User: The target is an IDEAL domain-containing protein from Paenibacillus.

Target sequence: MHRRQWLAAYEKLVLLSDEYSRRIATCKEIIEVVIGGVYRSQVNWHQETLSEIIAAILDIQYSLELKLRLIEAEKAFLARLIDRNSDNH

Starting nanobody, numbered sequentially along the chain: QVQLVESGGGLVQAGGSLRLSCGASGTVGDILIMGWYRQASGKQRELVASISSGGSTEYADSVKGRFTISRDNAKNTVYLQMNSLKPEDTAVYYCKAIVLPRRKLNDYWGQGTQVTVSS

The two are predicted to dock like this:
């Protein structure tokens, strides 16, 4: 009964990829907010601290993007398995 | 090591138009936001318009509806279309960019271009 198991796994991965996409979008939105604020303000930002904050958010974002790539690869693999067994019906 | 080069300034009559360009060159890295400040004689430098890498724009209230900022990411260039110019728009216009090469945030300014609007 492999097709039902593959479908269930695929559906879990879709939900997981949606979650990771939202987390990535949050990182991107926070960067936009911070940079817009820094652009408007010409004084009193400690540049090294700002760089460290932005770099930390980017580290989180890149880690999530790597994980999402793995999730998308597994989804594609399962989709091929599901399609092969669908064609044999 | 980013250089910003402004062009397009000059003398124009009130009601006229000008288009400013600012190109970024050098080790530009990821440009996060670019835009324009201006400084009239004897006044503080003020934000005119900005555009982020994500496409978000901001305008000073005094220029909304008359000025439009846009960019060409392939050329690392930002444009400011200035319509319905007024004598109050007379200033030196400075391009400003924030970039993040190798995880270090840096501000860069151009040398400025004069815009003079005659009555």
């Amino acid at each position: 009964m492999h097709r039902r198991q593959w479908l269930a796994a695929y559906e879990k991965l879709v939900l997981l990829s949606d979650e990771y996409s939202r987390r990535i979008a949050t990182c991107k939105e926070i960067i936009e907010v911070v940079i817009g604020g820094v652009y408007r303000s010409q004084v009193n930002w400690h540049q090294e601290t700002l760089s460290e904050i932005i770099a930390a958010i980017l580290d989180i974002q890149y880690s999530l993007e790597l994980k999402l790539r793995l999730i998308e690869a597994e989804k594609a693999f399962l989709a091929r398995l599901i399609d092969r067994n669908s064609d044999n019906h | 090591q980013v250089q910003l080069v402004e062009s397009g300034g000059g003398l124009v009559q009130a009601g006229g138009s000008l288009r400013l360009s600012c190109g970024a060159s050098g080790t530009v890295g990821d440009i996060l936001i670019m835009g324009w400040y201006r400084q009239a004689s004897g006044k503080q430098r003020e934000l005119v318009a900005s555009i982020s890498s994500g496409g978000s724009t901001e305008y000073a209230d005094s220029v909304k509806g008359r000025f439009t900022i846009s960019r060409d990411n392939a050329k690392n260039t930002v444009y400011l279309q200035m319509n319905s110019l007024k004598p109050e728009d007379t200033a030196v216009y400075y391009c400003k960019a924030i970039v993040l090469p190798r995880r270090k945030l840096n501000d860069y300014w151009g040398q400025g271009t004069q815009v003079t609007v005659s009555s």

Model: All structures and outcomes here are computed predictions, with nothing measured in a lab.

User: How do aspartate in place of the binder's Leu32 and valine in place of Ile98 affect binding strength?

Model: Predicted binding strength drops sharply. Leu32 in CDR1 rests against the target's Ile35, and Ile98 in CDR3 against its Val38 and Tyr39. The mutant has no reliable docked structure. Adding a charge and shortening a side chain may both spoil this hydrophobic patch. The starting design remains the incumbent.

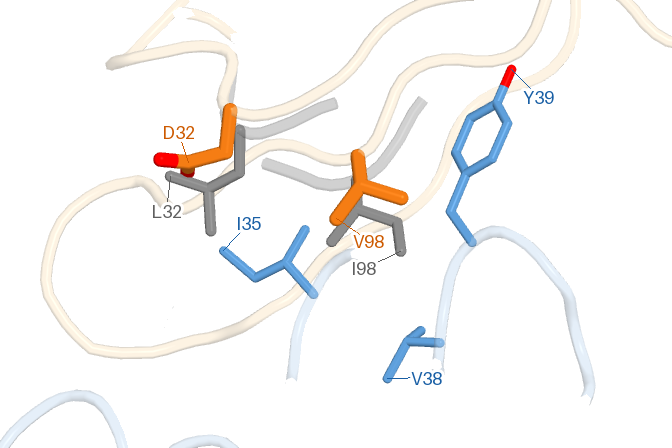
Aspartate at 32 and valine at 98 near the target's Ile35, Val38 and Tyr39, with old side chains gray, new ones orange and target residues blue. Only one of the repeated predictions is pictured each time, with dashes for its possible hydrogen bonds; some don't hold up in repeat predictions, and the text doesn't count them.

User: Do threonines in place of Leu105 and Asp107 strengthen the binder's hold?

Model: No, modelled binding gets much weaker, with no dependable pose. Both sit in CDR3. Leu105 lies against the target's Leu50 and Ser51, and its backbone hydrogen-bonds to Ser51, while Asp107 only grazes the target's Gln47. Losing leucine's nonpolar bulk is the likelier cause, though the mutations come together.

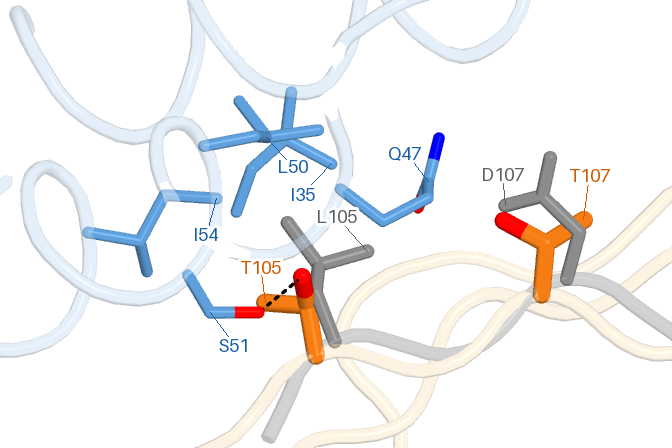
Threonines at 105 and 107, with the target's Gln47, Leu50, Ser51 and Ile54.

User: Could isoleucine in place of Val28 and leucine in place of Ile33 give a tighter hold?

Model: No, a looser hold is predicted. Within CDR1, Val28 has no lasting contact, but Ile33 nestles against the target's Ile35 and Tyr39. The mutant's placement is uncertain. Leucine branches differently from isoleucine, so shape may matter at 33 as well as hydrophobicity.

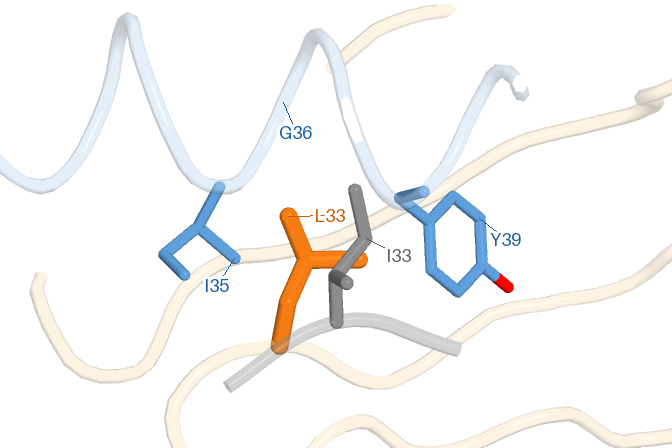
Leucine at 33, with the target's Ile35, Gly36 and Tyr39.

User: Do tyrosine in place of Ile33 and aspartate in place of Lys96 improve binding, or are they a liability?

Model: They're a large predicted liability. Lys96 in CDR3 lies along the target's Tyr39 and hydrogen-bonds with it, and Ile33 touches the same residue. No convincing complex emerges. Tyrosine may crowd the site, while aspartate lacks lysine's reach and reverses its charge.

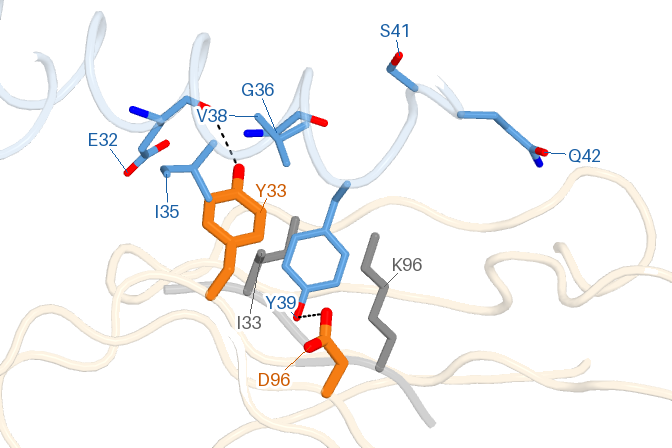
Tyrosine at 33 and aspartate at 96, with the target's Ile35, Val38 and Tyr39.

User: What is the impact of isoleucine in place of Leu100 and serine in place of Arg103?

Model: Computed binding strength falls steeply, and the docking becomes unreliable. In CDR3, Leu100 just brushes the target's Ile54 and Leu58, whereas Arg103 leans on its Ala55 and forms a salt bridge with its Asp59. Serine cannot supply that ion pair, which plausibly explains part of the loss.

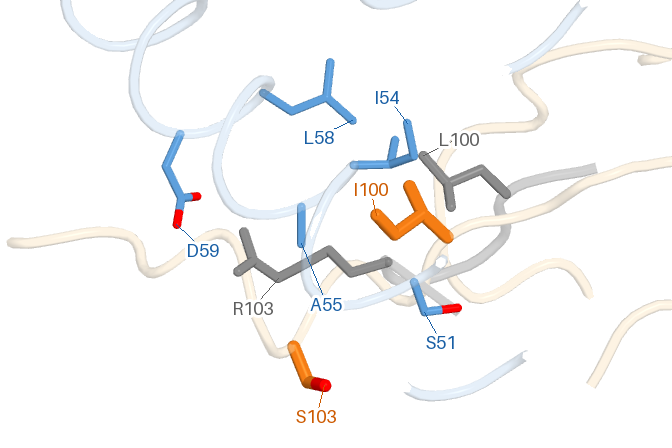
Isoleucine at 100 and serine at 103, with the target's Ile54, Ala55, Leu58 and Asp59.

User: Do tyrosine in place of Leu32 and threonine in place of Leu100 strengthen binding?

Model: No, binding is expected to weaken. The leucines meet nonpolar target residues: Ile35 for Leu32 and, lightly, Ile54 and Leu58 for Leu100. The more polar replacements may suit those surfaces less well, but there is no trustworthy pose to check.

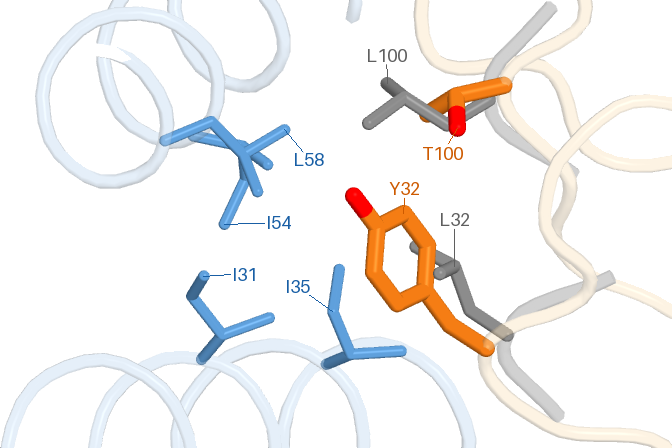
Tyrosine at 32 and threonine at 100, with the target's Ile31, Ile35, Ile54 and Leu58.

User: Could lysine in place of Ser52 and glutamine in place of Lys104 tighten the hold?

Model: No, the modelled hold loosens. Ser52 in CDR2 hydrogen-bonds to the target's Glu32, and Lys104 in CDR3 skims its Ser51. Lysine might seem a natural partner for glutamate, yet the mutant finds no settled position. It may be too long for a spot that serine already spans.

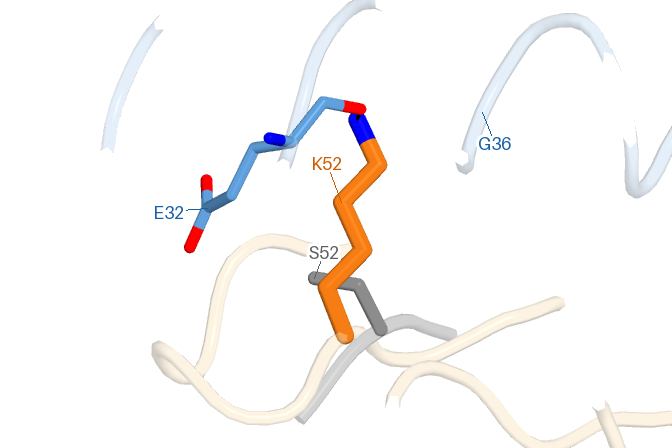
Lysine at 52, with the target's Glu32 and Gly36.

User: Are glutamates in place of Leu100 and Asp107 an improvement or a liability?

Model: They're a liability in the prediction, which leaves the binding geometry unclear. Both original residues make only glancing contact. Position 107 keeps its charge, so the new charge at 100, near the target's nonpolar Ile54 and Leu58, is the more natural suspect.

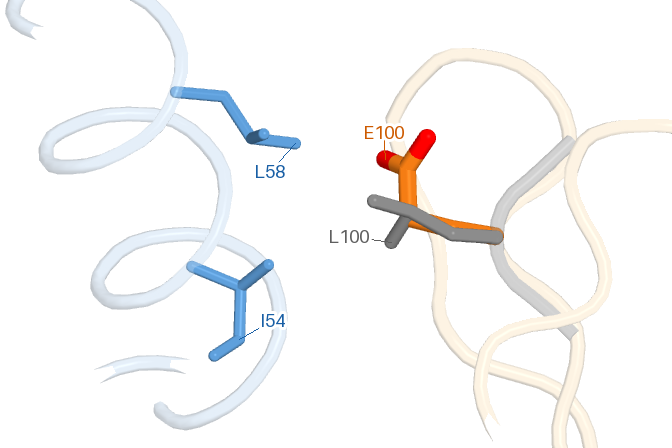
Glutamate at 100, with the target's Ile54 and Leu58.

User: How does binding respond to glycine in place of Ser50 and phenylalanine in place of Leu100?

Model: Predicted strength decreases greatly, without a credible pose. The binder's Ser50, in CDR2, sits against the target's Tyr39, and glycine removes that side chain. Phenylalanine could also be too bulky at 100. Each Leu100 replacement so far comes with a second mutation, so its own cost is unknown.

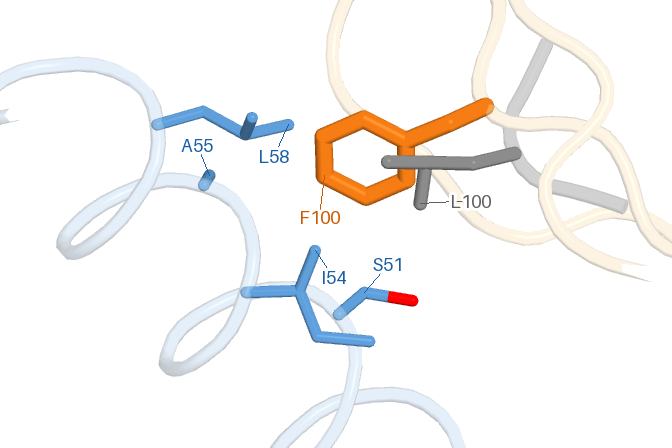
Phenylalanine at 100, with the target's Ser51, Ile54, Ala55 and Leu58.

User: Does threonine in place of Ser52 strengthen the binder's hold?

Model: Yes, it strengthens predicted binding. Threonine keeps the hydrogen bond to the target's Glu32 and also packs against that residue, probably through its extra methyl group. Elsewhere, the binder's framework Leu47 gains contact with the target's Arg40, and Ile98 trades the target's Val38 for Ile35. This mutant becomes the incumbent.

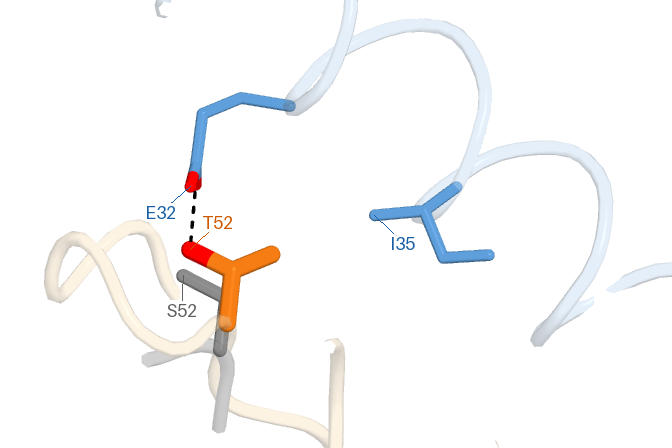
Threonine at 52, with the target's Glu32 and Ile35.

User: Could leucine in place of Ile98 give a tighter hold?

Model: No, the computed hold is looser. Ile98 touches the target's Ile35 and Tyr39, while leucine touches Val38 and Tyr39. The binder's Lys96 gains a hydrogen bond to the Tyr39 backbone, but its Gly54 loses one to the target's Glu32. The altered branching may nudge CDR2 out of position.

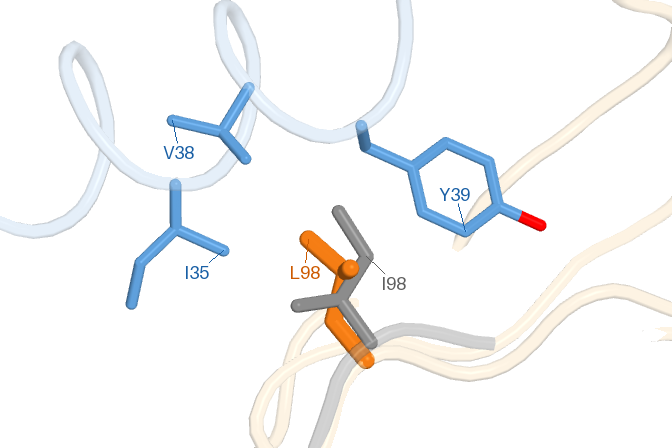
Leucine at 98, with the target's Ile35, Val38 and Tyr39.

User: Does leucine in place of Asp107 improve binding, or is it a liability?

Model: Neither; it's predicted to be about neutral. Like aspartate, leucine hardly reaches the target's Gln47. A few contacts shuffle elsewhere, including Ile98 moving from the target's Ile35 to Val38. The charge at this peripheral position seems dispensable, and the incumbent stays.

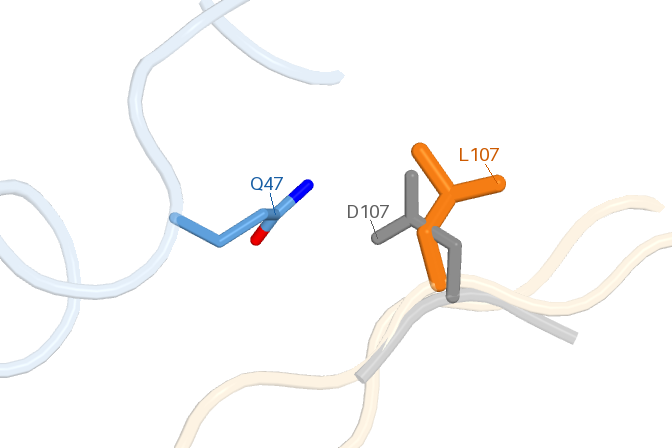
Leucine at 107, with the target's Gln47.

User: What do arginine in place of Leu32 and asparagine in place of Gly54 do to binding strength?

Model: Modelled binding strength decreases. Arginine still lies against the target's Ile35, but Asn54 lacks glycine's backbone hydrogen bond to the target's Glu32, and Thr52 loses its contacts with Glu32 too. Gains around the target's Val38, Tyr39 and Arg40 don't compensate. This CDR2 turn may need glycine's flexibility, though arginine could contribute.

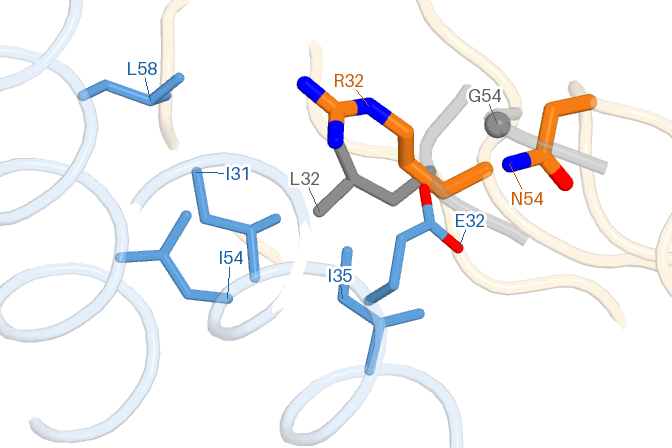
Arginine at 32 and asparagine at 54, with the target's Ile31, Glu32 and Ile35.

User: Does tryptophan in place of Leu105 strengthen binding?

Model: No, predicted binding gets far weaker, and no firm pose remains. This mutation comes alone, so position 105 clearly matters. Leucine fits against the target's helix at Leu50 and Ser51, where tryptophan is probably too large. Together with the threonine mutant, this suggests a need for a medium-sized hydrophobic side chain.

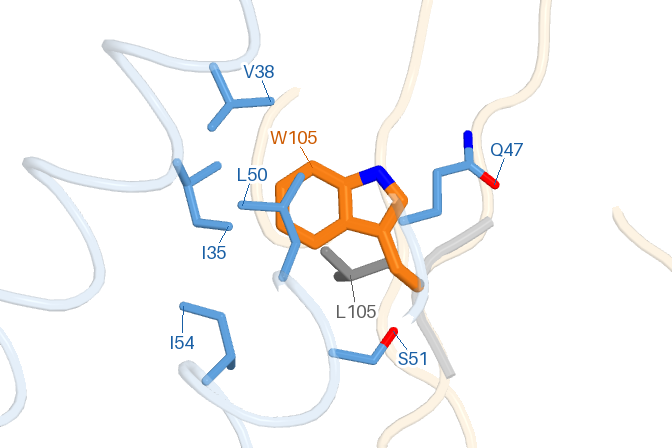
Tryptophan at 105, with the target's Gln47, Leu50, Ser51 and Ile54.

User: Could lysine in place of Ser53 tighten the hold?

Model: No, the expected hold stays similar. Serine and lysine at this CDR2 position both make only marginal contact with the target's Glu32, and no salt bridge forms. A nearby opposite charge apparently adds little unless it can pair up. The incumbent is unchanged.

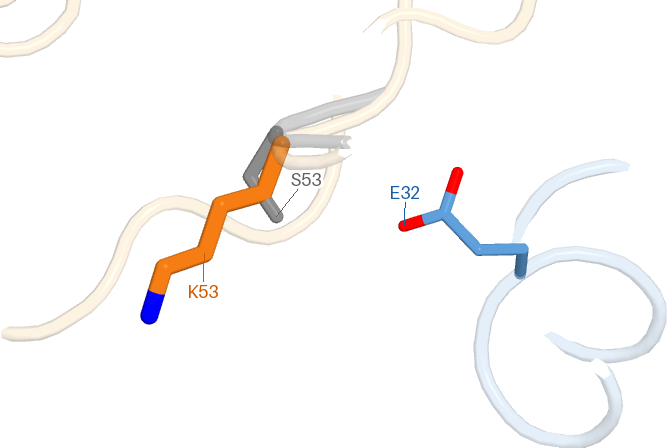
Lysine at 53, with the target's Glu32.

User: Do arginine in place of Ser56 and aspartate in place of Glu58 help binding or hurt it?

Model: They improve predicted binding. In CDR2, Ser56 hydrogen-bonds to the target's Glu32, whereas arginine lies across Glu32 and reaches the target's Glu29 for a salt bridge. Asp58 keeps the salt bridge to the target's Arg40 but gives up packing against it, and the binder's Tyr59 adds a backbone hydrogen bond to Arg40. Either mutation could drive the gain, and both enter the incumbent.

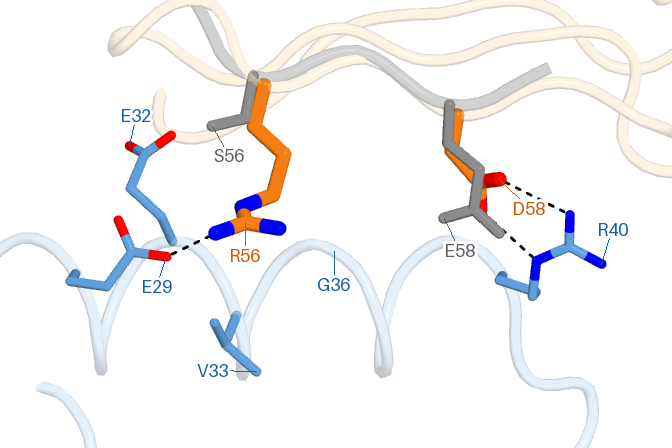
Arginine at 56 and aspartate at 58, with the target's Glu29, Glu32 and Arg40.

User: What is the impact of tyrosine in place of Pro101 and threonine in place of Lys104?

Model: Computed binding strength increases. Position 101 has no persistent target contact before or after, and 104 still only skims the target's Ser51. The binder's Leu105 now also touches the target's Ile54, so CDR3 may settle differently, but the mutated residues' own contacts don't explain the gain. Both mutations are kept.

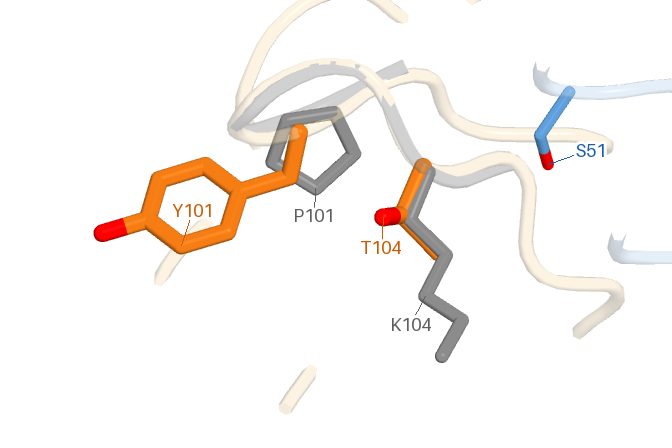
Tyrosine at 101 and threonine at 104, with the target's Ser51.

User: Which design is best overall?

Model: The incumbent carrying Thr52, Arg56, Asp58, Tyr101 and Thr104. It is predicted to bind far better than the start, with a confidently modelled interface.

Its sequence: QVQLVESGGGLVQAGGSLRLSCGASGTVGDILIMGWYRQASGKQRELVASITSGGRTDYADSVKGRFTISRDNAKNTVYLQMNSLKPEDTAVYYCKAIVLYRRTLNDYWGQGTQVTVSS

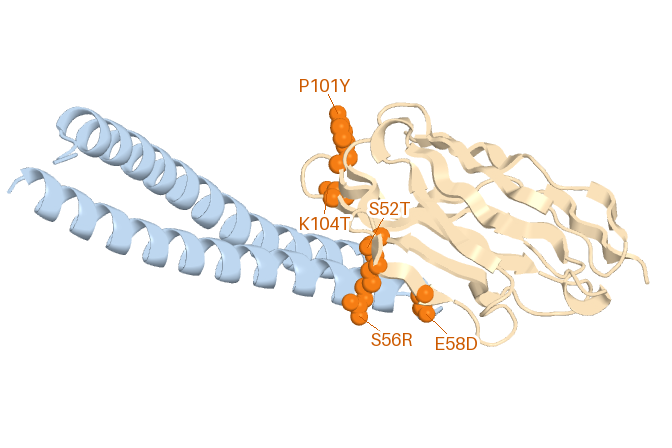
The whole final complex, with the target pale blue, the binder pale orange and side chains that differ from the start as orange spheres.

User: What does this target want from a binder?

Model: The predictions favor a close fit around the target's Tyr39. The binder surrounds it with Ile33, Tyr37, Leu47, Ser50, Lys96 and Ile98, and adds backbone hydrogen bonds from Gly35 and Trp36. Leu32 and both isoleucines cover the target's Ile35. A second patch, the target's Leu50, Ser51 and Ile54, suits a medium-sized hydrophobic residue, leucine, at binder position 105.

For the target's Glu32, they favor a small hydroxyl-bearing residue at binder position 52, threonine over serine, with glycine at 54. Charges appear useful where they pair directly: the binder's Arg56, Asp58 and Arg103 with the target's Glu29, Arg40 and Asp59, respectively. Binder positions 53 and 107 each tolerate a very different side chain.

The predictions argue against tryptophan at 105 and even leucine at 98. Less certainly, since the evidence comes from paired mutations, they discourage lysine at 52 and replacing the binder's Leu32, Ile33, Ser50, Gly54, Lys96, Leu100 or Arg103.